# Side-chain replacements in a minibinder against a bacterial metallopeptidase family protein

The target was a bacterial metallopeptidase family protein, possibly a single domain of it. The site was a largely helical surface, with adjoining loops, that presented aromatic, aliphatic and charged side chains to two helices of a 68-residue minibinder.

Target sequence: MPIRLSRRAFRRLVQEALAGLPATVLAYLDNVDILVQDWPTPQQLASVGAESPYDLLGLYEGIPRTERSFYNLVLPDRITLFQRPIEAVCESAEEVAQQVRVTILHELAHYYGWKDADMERLGLV

Starting binder sequence: RKFSEEQEEAIRELYEEAVEEAGDERKAFTLELDAEEGRVKVKAPKITSEAAKRALKLLHILQALLQQ

A model of the two together, with the target as the first chain:
């Protein structure tokens, strides 16, 4: 049976997941905000071609350098975690923390150039 | 064996693809891969270029994914 958490409890598990990441990976997150939404928006789903909100557990969103230079150089990129899709595949708080960690790593991998096919070749998805 | 022969080959191929993007600094990269124990370690201590730094970031993320 899927777990359902308060936003506060979910955010605590996000911090636990971050604490489990290697220091080198945490350094790559210094200028990245970790945000939480209940569900992806239709625009977020369209950005990755997802048909079901249950299919999108996280999303890396960056401001292009040209827009950043033109408007604001200090805005961080962001990884948004989608709480309800994550809960839907988890049955415990421990599984939520593990899923959050995998989701963050997966979004970073995409940002730095790995495709889903590359991760499938490794048996990671 | 914790990594299958197919996984080991894929790890080596993805490693080589990533370090190729480092151009002149690709020789600074090393891969320690133990398929029996399921361990992967990538090092590139003397890199300076942004392309090489990006490749190392990608390989550190891969390492973290494989080690969980």
């Amino acid at each position: 049976m899927p777990i359902r958490l308060s936003r506060r409890a979910f955010r605590r598990l996000v911090q636990e997941a971050l604490a489990g990441l290697p220091a080198t990976v945490l350094a790559y997150l210094d200028n990245v905000d970790i945000l939480v939404q209940d569900w992806p928006t239709p625009q977020q789903l369209a950005s990755v071609g997802a048909e079901s909100p249950y299919d999108l557990l996280g999303l890396y969103e960056g401001i292009p350098r040209t827009e950043r230079s033109f408007y604001n150089l200090v805005l961080p990129d962001r990884i948004t975690l989608f709480q309800r899709p994550i809960e839907a595949v988890c049955e415990s708080a421990e599984e939520v923390a593990q899923q959050v960690r995998v989701t963050i790593l997966h979004e970073l991998a995409h940002y730095y150039g790995w495709k889903d096919a590359d991760m499938e070749r490794l048996g990671l998805v | 064996r914790k990594f299958s022969e197919e996984q080991e080959e894929a790890i080596r191929e993805l490693y080589e693809e990533a370090v190729e993007e480092a151009g002149d600094e690709r020789k600074a990269f090393t891969l320690e891969l133990d398929a029996e124990e399921g361990r992967v370690k990538v090092k590139a201590p003397k890199i300076t270029s942004e392309a090489a730094k990006r490749a190392l970031k990608l390989l550190h993320i891969l390492q973290a994914l494989l080690q969980q």

All structures and binding changes described here came from computation, and none was measured. Each variant was built on and compared with the baseline, the best design up to that point.

## 1. L14F

Leu14, in the binder's first helix, packed against target Trp114, Asp118, Arg121 and Leu122. L14F produced essentially unaltered predicted binding, and the starting design remained the baseline.

Phe14 kept these contacts except the one with Arg121. Nearby, binder Leu65 reached Trp114, while binder Leu58 lost its backbone hydrogen bond to that residue. The position apparently accommodated either hydrophobic side chain.

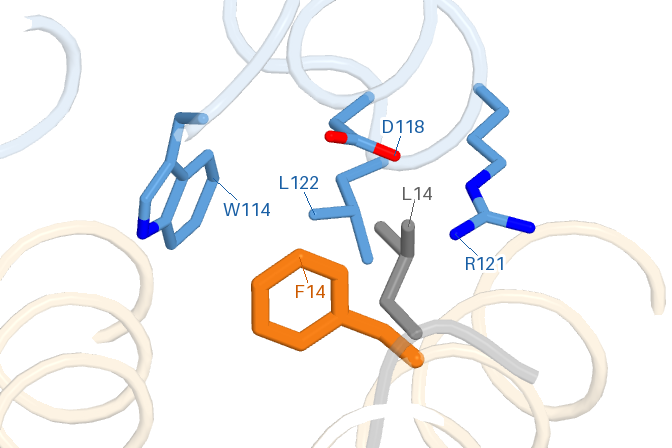
L14F beside target Trp114, Asp118, Arg121 and Leu122, with the old side chain gray, the new one orange and target residues blue. Here and below, any dashes link polar atoms that lie close in one sampled model; a bond that most other predictions lack is treated as absent in the text.

## 2. A10P

Binder Ala10, also in the first helix, rested against target Arg121. With A10P applied, predicted binding was maintained, and the baseline stood.

Pro10 only grazed Arg121 and Leu122, and binder Leu58, Leu62 and Leu66 each lost an interaction. Proline usually disturbs a helix, so the tolerance was not readily explained.

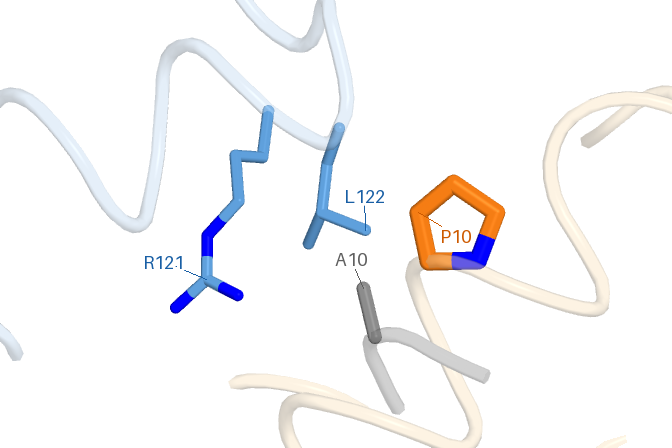
A10P with target Arg121 and Leu122.

## 3. Q7N

Binder Gln7 formed a hydrogen bond to the backbone of target Leu122. Carrying Q7N, the binder was predicted to bind like the baseline, which was retained.

Asn7 made the same hydrogen bond, suggesting that an amide of either length could reach this backbone site.

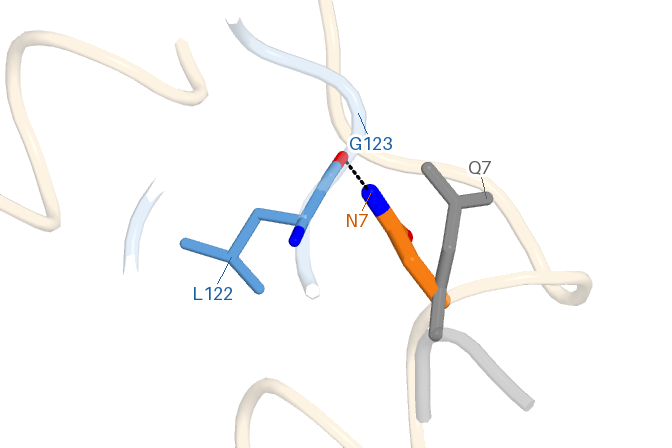
Q7N near target Leu122 and Gly123.

## 4. H60Q

His60, in the binder's second helix, packed against target Thr24 and Tyr28 and hydrogen-bonded to Tyr28. The H60Q variant showed improved predicted binding and became the baseline.

Gln60 kept the hydrogen bond but not the packing, while neighboring binder Ile61 gained contact with Tyr28. Exchanging a rigid ring for a flexible chain may have let the helix settle better against the tyrosine.

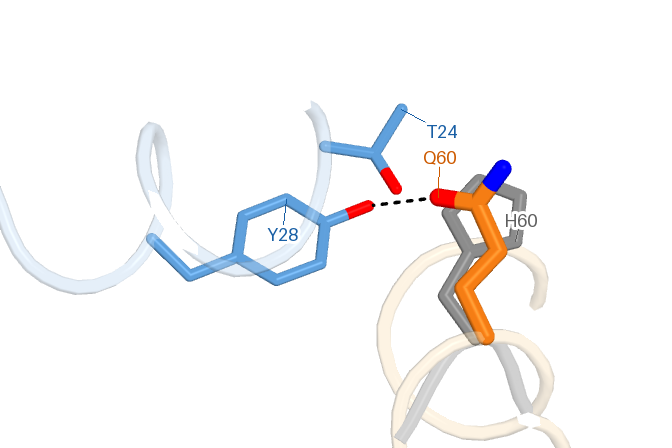
H60Q with target Thr24 and Tyr28.

## 5. K57Y

Binder Lys57 lay against target Tyr28 and Tyr112. Once K57Y was in the sequence, predicted affinity was lower, and the replacement was discarded.

Tyr57 touched both tyrosines and also target Val25, so the decline came despite an added contact. A bulky, rigid ring may have fitted poorly beside the two aromatic residues.

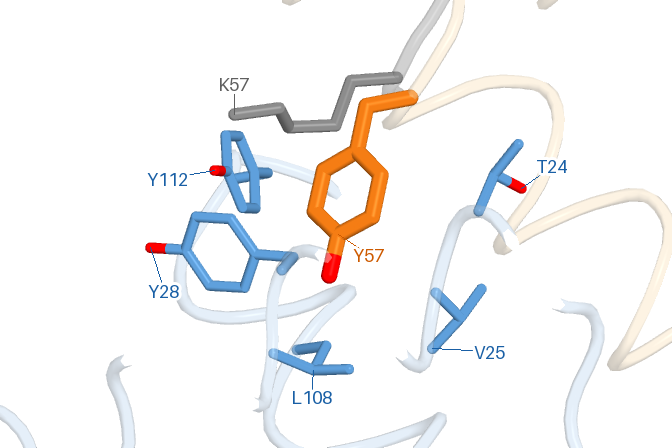
K57Y among target Thr24, Val25, Tyr28, Leu108 and Tyr112.

## 6. Q60L

Binder Gln60 hydrogen-bonded to target Tyr28. Q60L left computed binding about the same, so the baseline kept glutamine.

Leu60 gave up the hydrogen bond and packed against target Thr24, while binder Gln68 gained a backbone hydrogen bond with target Gln98. The bond to Tyr28 thus appeared dispensable, and the earlier gain perhaps owed more to removing histidine than to adding an amide.

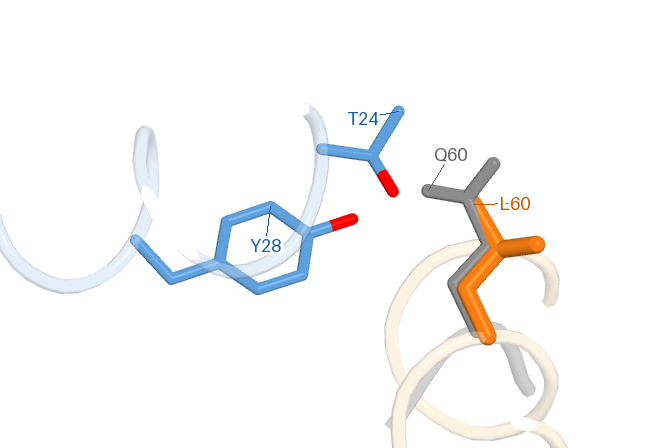
Q60L with target Thr24 and Tyr28.

## 7. I61E and L65I

Binder Ile61 packed against target Tyr28, Leu108, Ala109 and Tyr112, and binder Leu65 against Leu105, His106, Met119 and Leu124. With I61E and L65I applied, predicted binding was greatly reduced, and neither was kept.

The variant could not be placed reliably on the target. Burying a carboxylate among nonpolar groups is costly, and isoleucine branches closer to the backbone than leucine does. Either replacement could have been responsible.

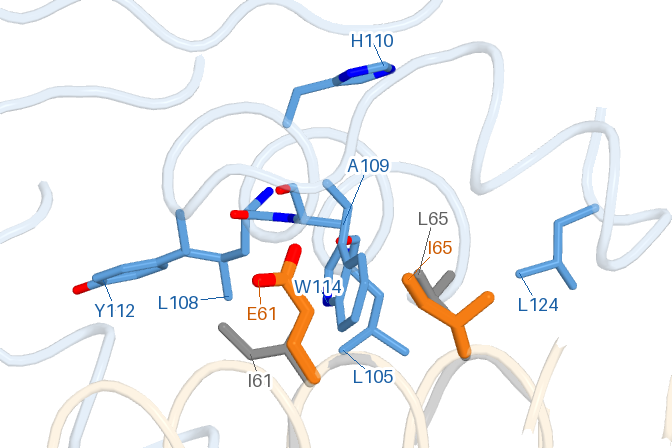
I61E and L65I overlaid on the earlier design's pose, near target Leu105, Leu108, Ala109, Tyr112 and Leu124.

## 8. A18L

Ala18, in the binder's first helix, made only marginal contact with target Trp114. Carrying A18L, the binder was predicted to bind far worse than the baseline, and alanine was retained.

Leu18 packed against Trp114, which did not itself explain the loss. The larger side chain may have crowded the tryptophan or the binder's own helices.

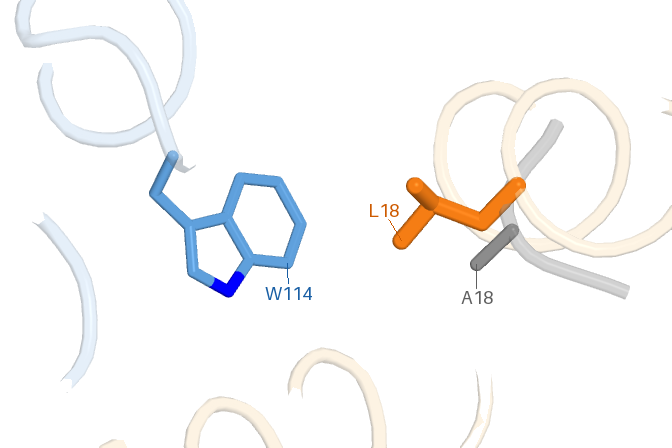
A18L beside target Trp114.

## 9. A10S and A18F

Binder Ala10 contacted target Arg121, and binder Ala18 just brushed Trp114. The variant with A10S and A18F showed sharply reduced predicted binding and was dropped.

Ser10 stayed against Arg121 and added a hydrogen bond to its backbone, while Phe18 packed on Trp114. The two effects were not separated, although the result with A18L made bulk at position 18 the likelier cause.

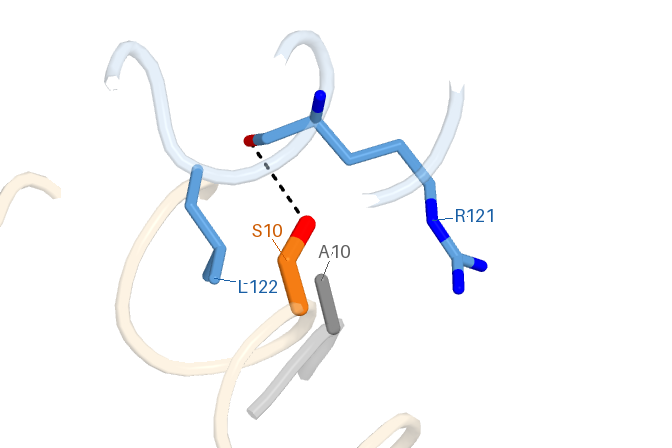
A10S with target Arg121 and Leu122.

## 10. E17D and A64I

In the baseline, binder Glu17 scarcely reached target Arg121, while binder Ala64 packed against Pro22 and Leu105. Once E17D and A64I were in the sequence, predicted affinity was lower, and both were set aside.

Asp17 had no stable target contact. Ile64 added Val25 to the alanine's partners, but binder Gln68 lost contact with target Val102. Extra bulk may have displaced the end of the helix, though the shorter acid could also have contributed.

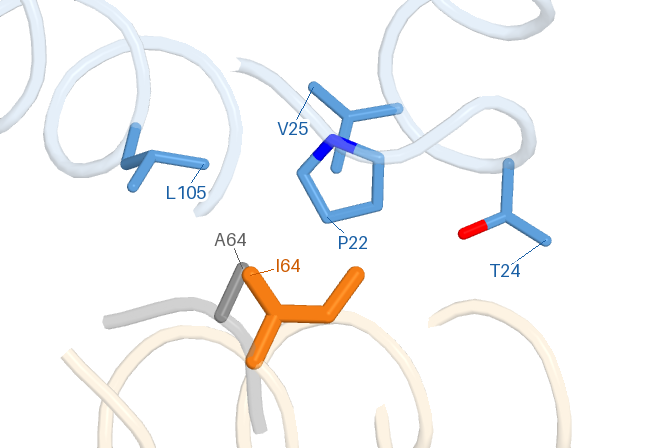
A64I among target Pro22, Thr24, Val25 and Leu105.

## 11. L66D

Leu66, near the binder's C-terminus, packed against target Leu124. L66D produced much weaker predicted binding and was not carried forward.

No dependable bound pose emerged. A short, charged side chain probably could not substitute for the nonpolar contact between the two leucines.

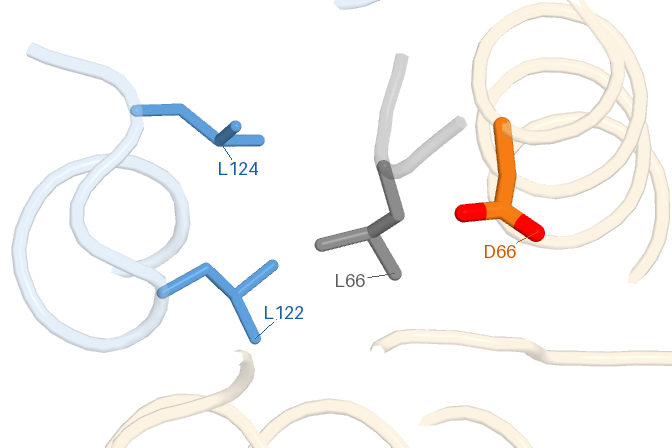
L66D overlaid on the earlier design's pose, near target Leu122 and Leu124.

## 12. L58V and L62S

Binder Leu58 packed against target Tyr112, Gly113 and Trp114 and made a backbone hydrogen bond with Trp114. Binder Leu62 touched Trp114 and Leu122. With L58V and L62S applied, modelled binding was strongly reduced, and the baseline was unchanged.

Val58 lost both Gly113 and the hydrogen bond, and Ser62 lost Leu122. Shortening both side chains, and making one polar, probably left the region around Trp114 poorly covered.

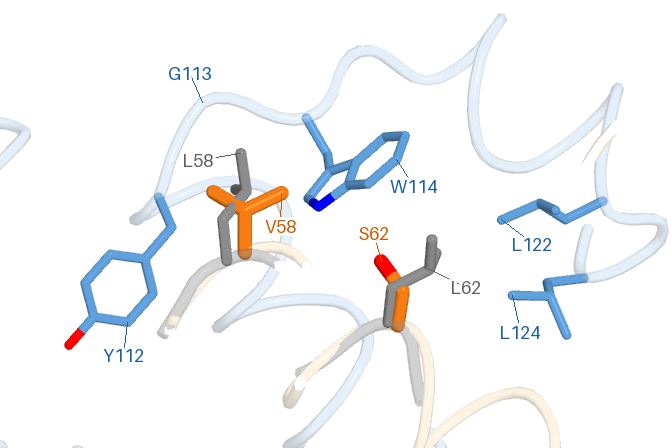
L58V and L62S with target Tyr112, Gly113, Trp114, Leu122 and Leu124.

## 13. A10I and L58M

Binder Ala10 touched target Arg121, and binder Leu58 lay along Tyr112, Gly113 and Trp114. Carrying A10I and L58M, the binder was predicted to bind far better than the baseline, and this variant took its place.

Ile10 packed against both Arg121 and Leu122. Met58 preserved the leucine's contacts, including the backbone hydrogen bond. Elsewhere, binder Arg54 gained packing on Tyr112, while binder Leu62 lost Leu122 and binder Leu65 lost Met119. Isoleucine may have buried more nonpolar surface, and flexible methionine may have followed the Trp114 loop more closely, but neither was tested alone.

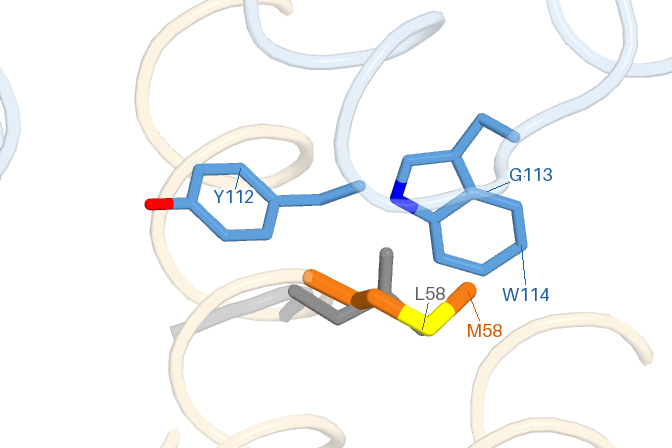
L58M along target Tyr112, Gly113 and Trp114.

## 14. K57S

Binder Lys57 still packed against target Tyr28 and Tyr112. The K57S variant showed essentially unchanged predicted binding, so lysine stayed in the baseline.

Ser57 touched both tyrosines and hydrogen-bonded to Tyr28. A positive charge therefore seemed unnecessary here, and the earlier loss with tyrosine more likely reflected size or shape.

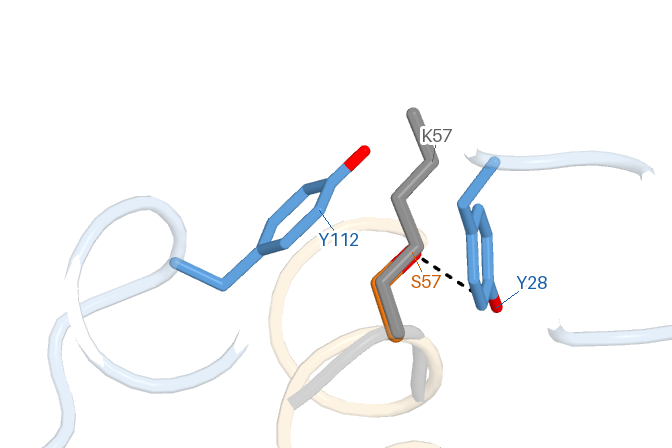
K57S with target Tyr28 and Tyr112.

## 15. M58E and L62I

Binder Met58 covered target Tyr112, Gly113 and Trp114, with a backbone hydrogen bond to the last, and binder Leu62 also packed on Trp114. Once M58E and L62I were in the sequence, predicted affinity was far lower, and the pair was rejected.

The bound arrangement was too uncertain to assign contacts. A charge against the aromatic residues was a plausible cause, but an effect of the altered branching at position 62 could not be excluded.

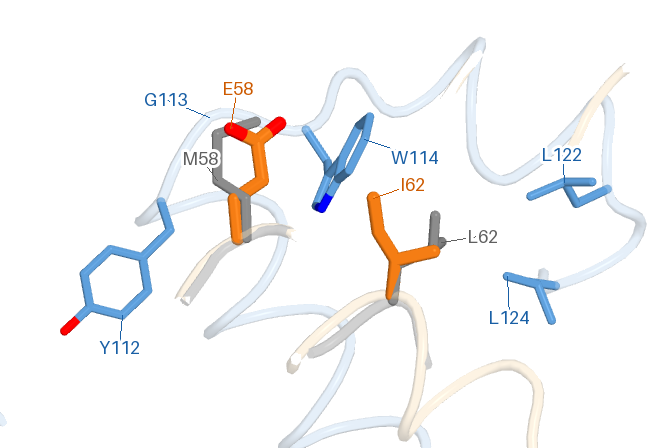
M58E and L62I overlaid on the earlier design's pose, near target Tyr112, Gly113, Trp114, Leu122 and Leu124.

## 16. L66F

The partner of binder Leu66 remained target Leu124. L66F produced much weaker computed binding, and leucine was kept.

Phe66 reached Leu122 as well as Leu124, but binder Ala64 lost target Leu105, and binder Gln68 lost Arg101 and Val102. The ring may have levered the helix end away from the target. Together with L66D, this suggested that both size and nonpolar character mattered.

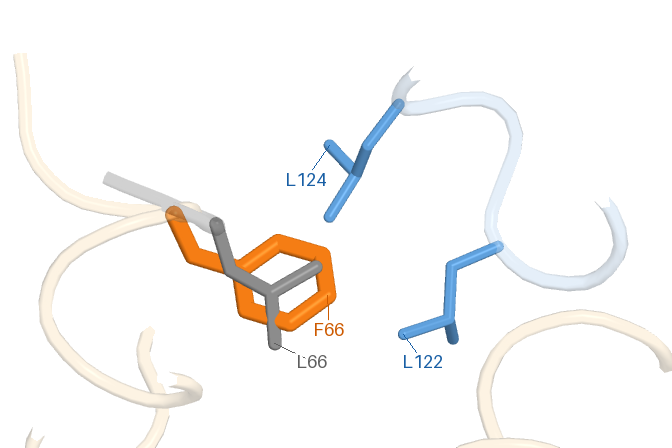
L66F with target Leu122 and Leu124.

## 17. I61K

Binder Ile61 sat among target Tyr28, Leu108, Ala109 and Tyr112. With I61K applied, predicted binding was greatly reduced, and the baseline stood.

The variant had no well-defined position on the target. This single replacement, consistent with the earlier variant containing I61E, suggested that the hydrophobic patch was unsuited to a charged side chain.

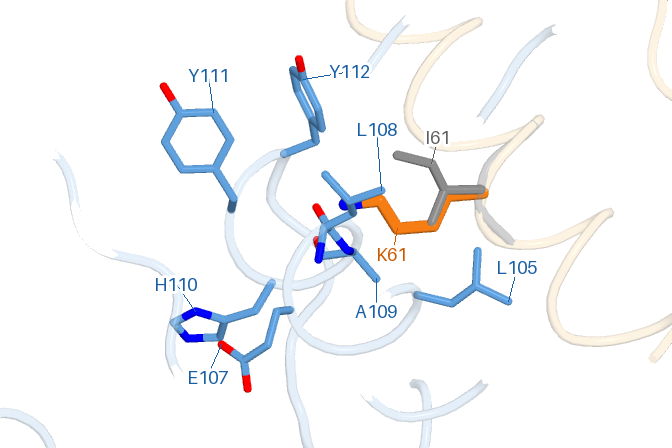
I61K overlaid on the earlier design's pose, near target Leu105, Leu108, Ala109 and Tyr112.

## 18. L65F

Binder Leu65 packed against target Leu105, His106 and Leu124. Carrying L65F, the binder was predicted to bind far worse than the baseline, and the replacement was not adopted.

Phe65 added Val102 and Met119 to those contacts. However, binder Arg54 lost its hydrogen bond to the Tyr112 backbone, and binder Gln68 lost Val102. Changes on both sides of the replacement suggested that the larger ring had shifted the helix.

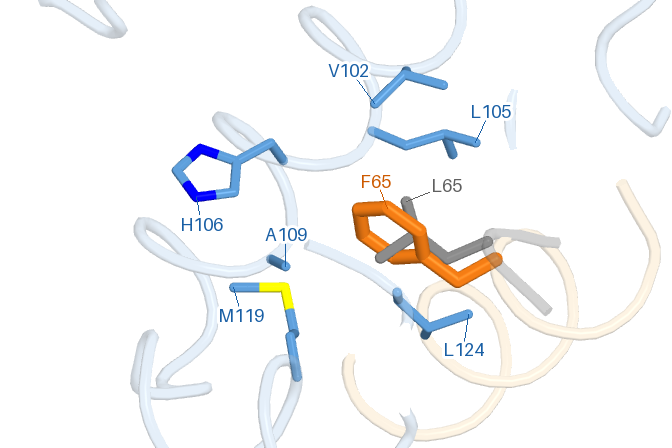
L65F among target Val102, Leu105, His106, Ala109, Met119 and Leu124.

## The best design and what the target favored

The best design was variant 13, which combined H60Q with A10I and L58M. It was predicted to bind far better than the starting design, and its interface was modelled with confidence.

Final binder sequence: RKFSEEQEEIIRELYEEAVEEAGDERKAFTLELDAEEGRVKVKAPKITSEAAKRALKMLQILQALLQQ

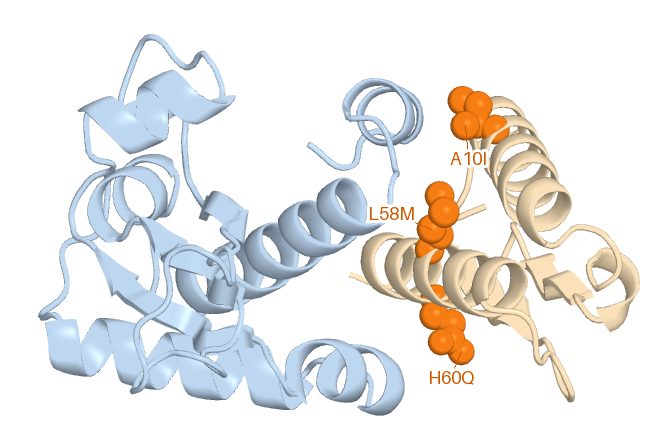
The final complex, with the target pale blue, the binder pale orange and side chains that differ from the start as orange spheres.

The predictions favored a closely fitted, nonaromatic hydrophobic face on the binder's second helix. Ile61 filled the patch formed by target Tyr28, Leu108, Ala109 and Tyr112. Binder Leu65 and Leu66 met the surface around target Leu105 and Leu124, and binder Met58 and Leu62 covered Trp114. On the first helix, Ile10, Ile11 and Leu14 packed around target Leu122. Isoleucine at 10 and methionine at 58 were supported only as a pair.

The polar rim appeared more permissive. Binder position 7 accepted either amide and position 57 lysine or serine, while glutamine at 60 was favored over histidine and matched by leucine. The final model also held a salt bridge from binder Glu13 to target Arg121 and hydrogen bonds from binder Arg54 and Gln68 to target Tyr112 and Arg101, though these binder residues were never varied.

The predictions argued against charge at binder positions 61 and 66, and probably 58, and against shrinking 58 and 62 together. They also disfavored aromatic rings at 57, 65 and 66, and bulk at 18 and possibly 64. Larger side chains often touched more of the target yet lowered predicted affinity, so this site seemed to favor nonpolar residues sized to the available space.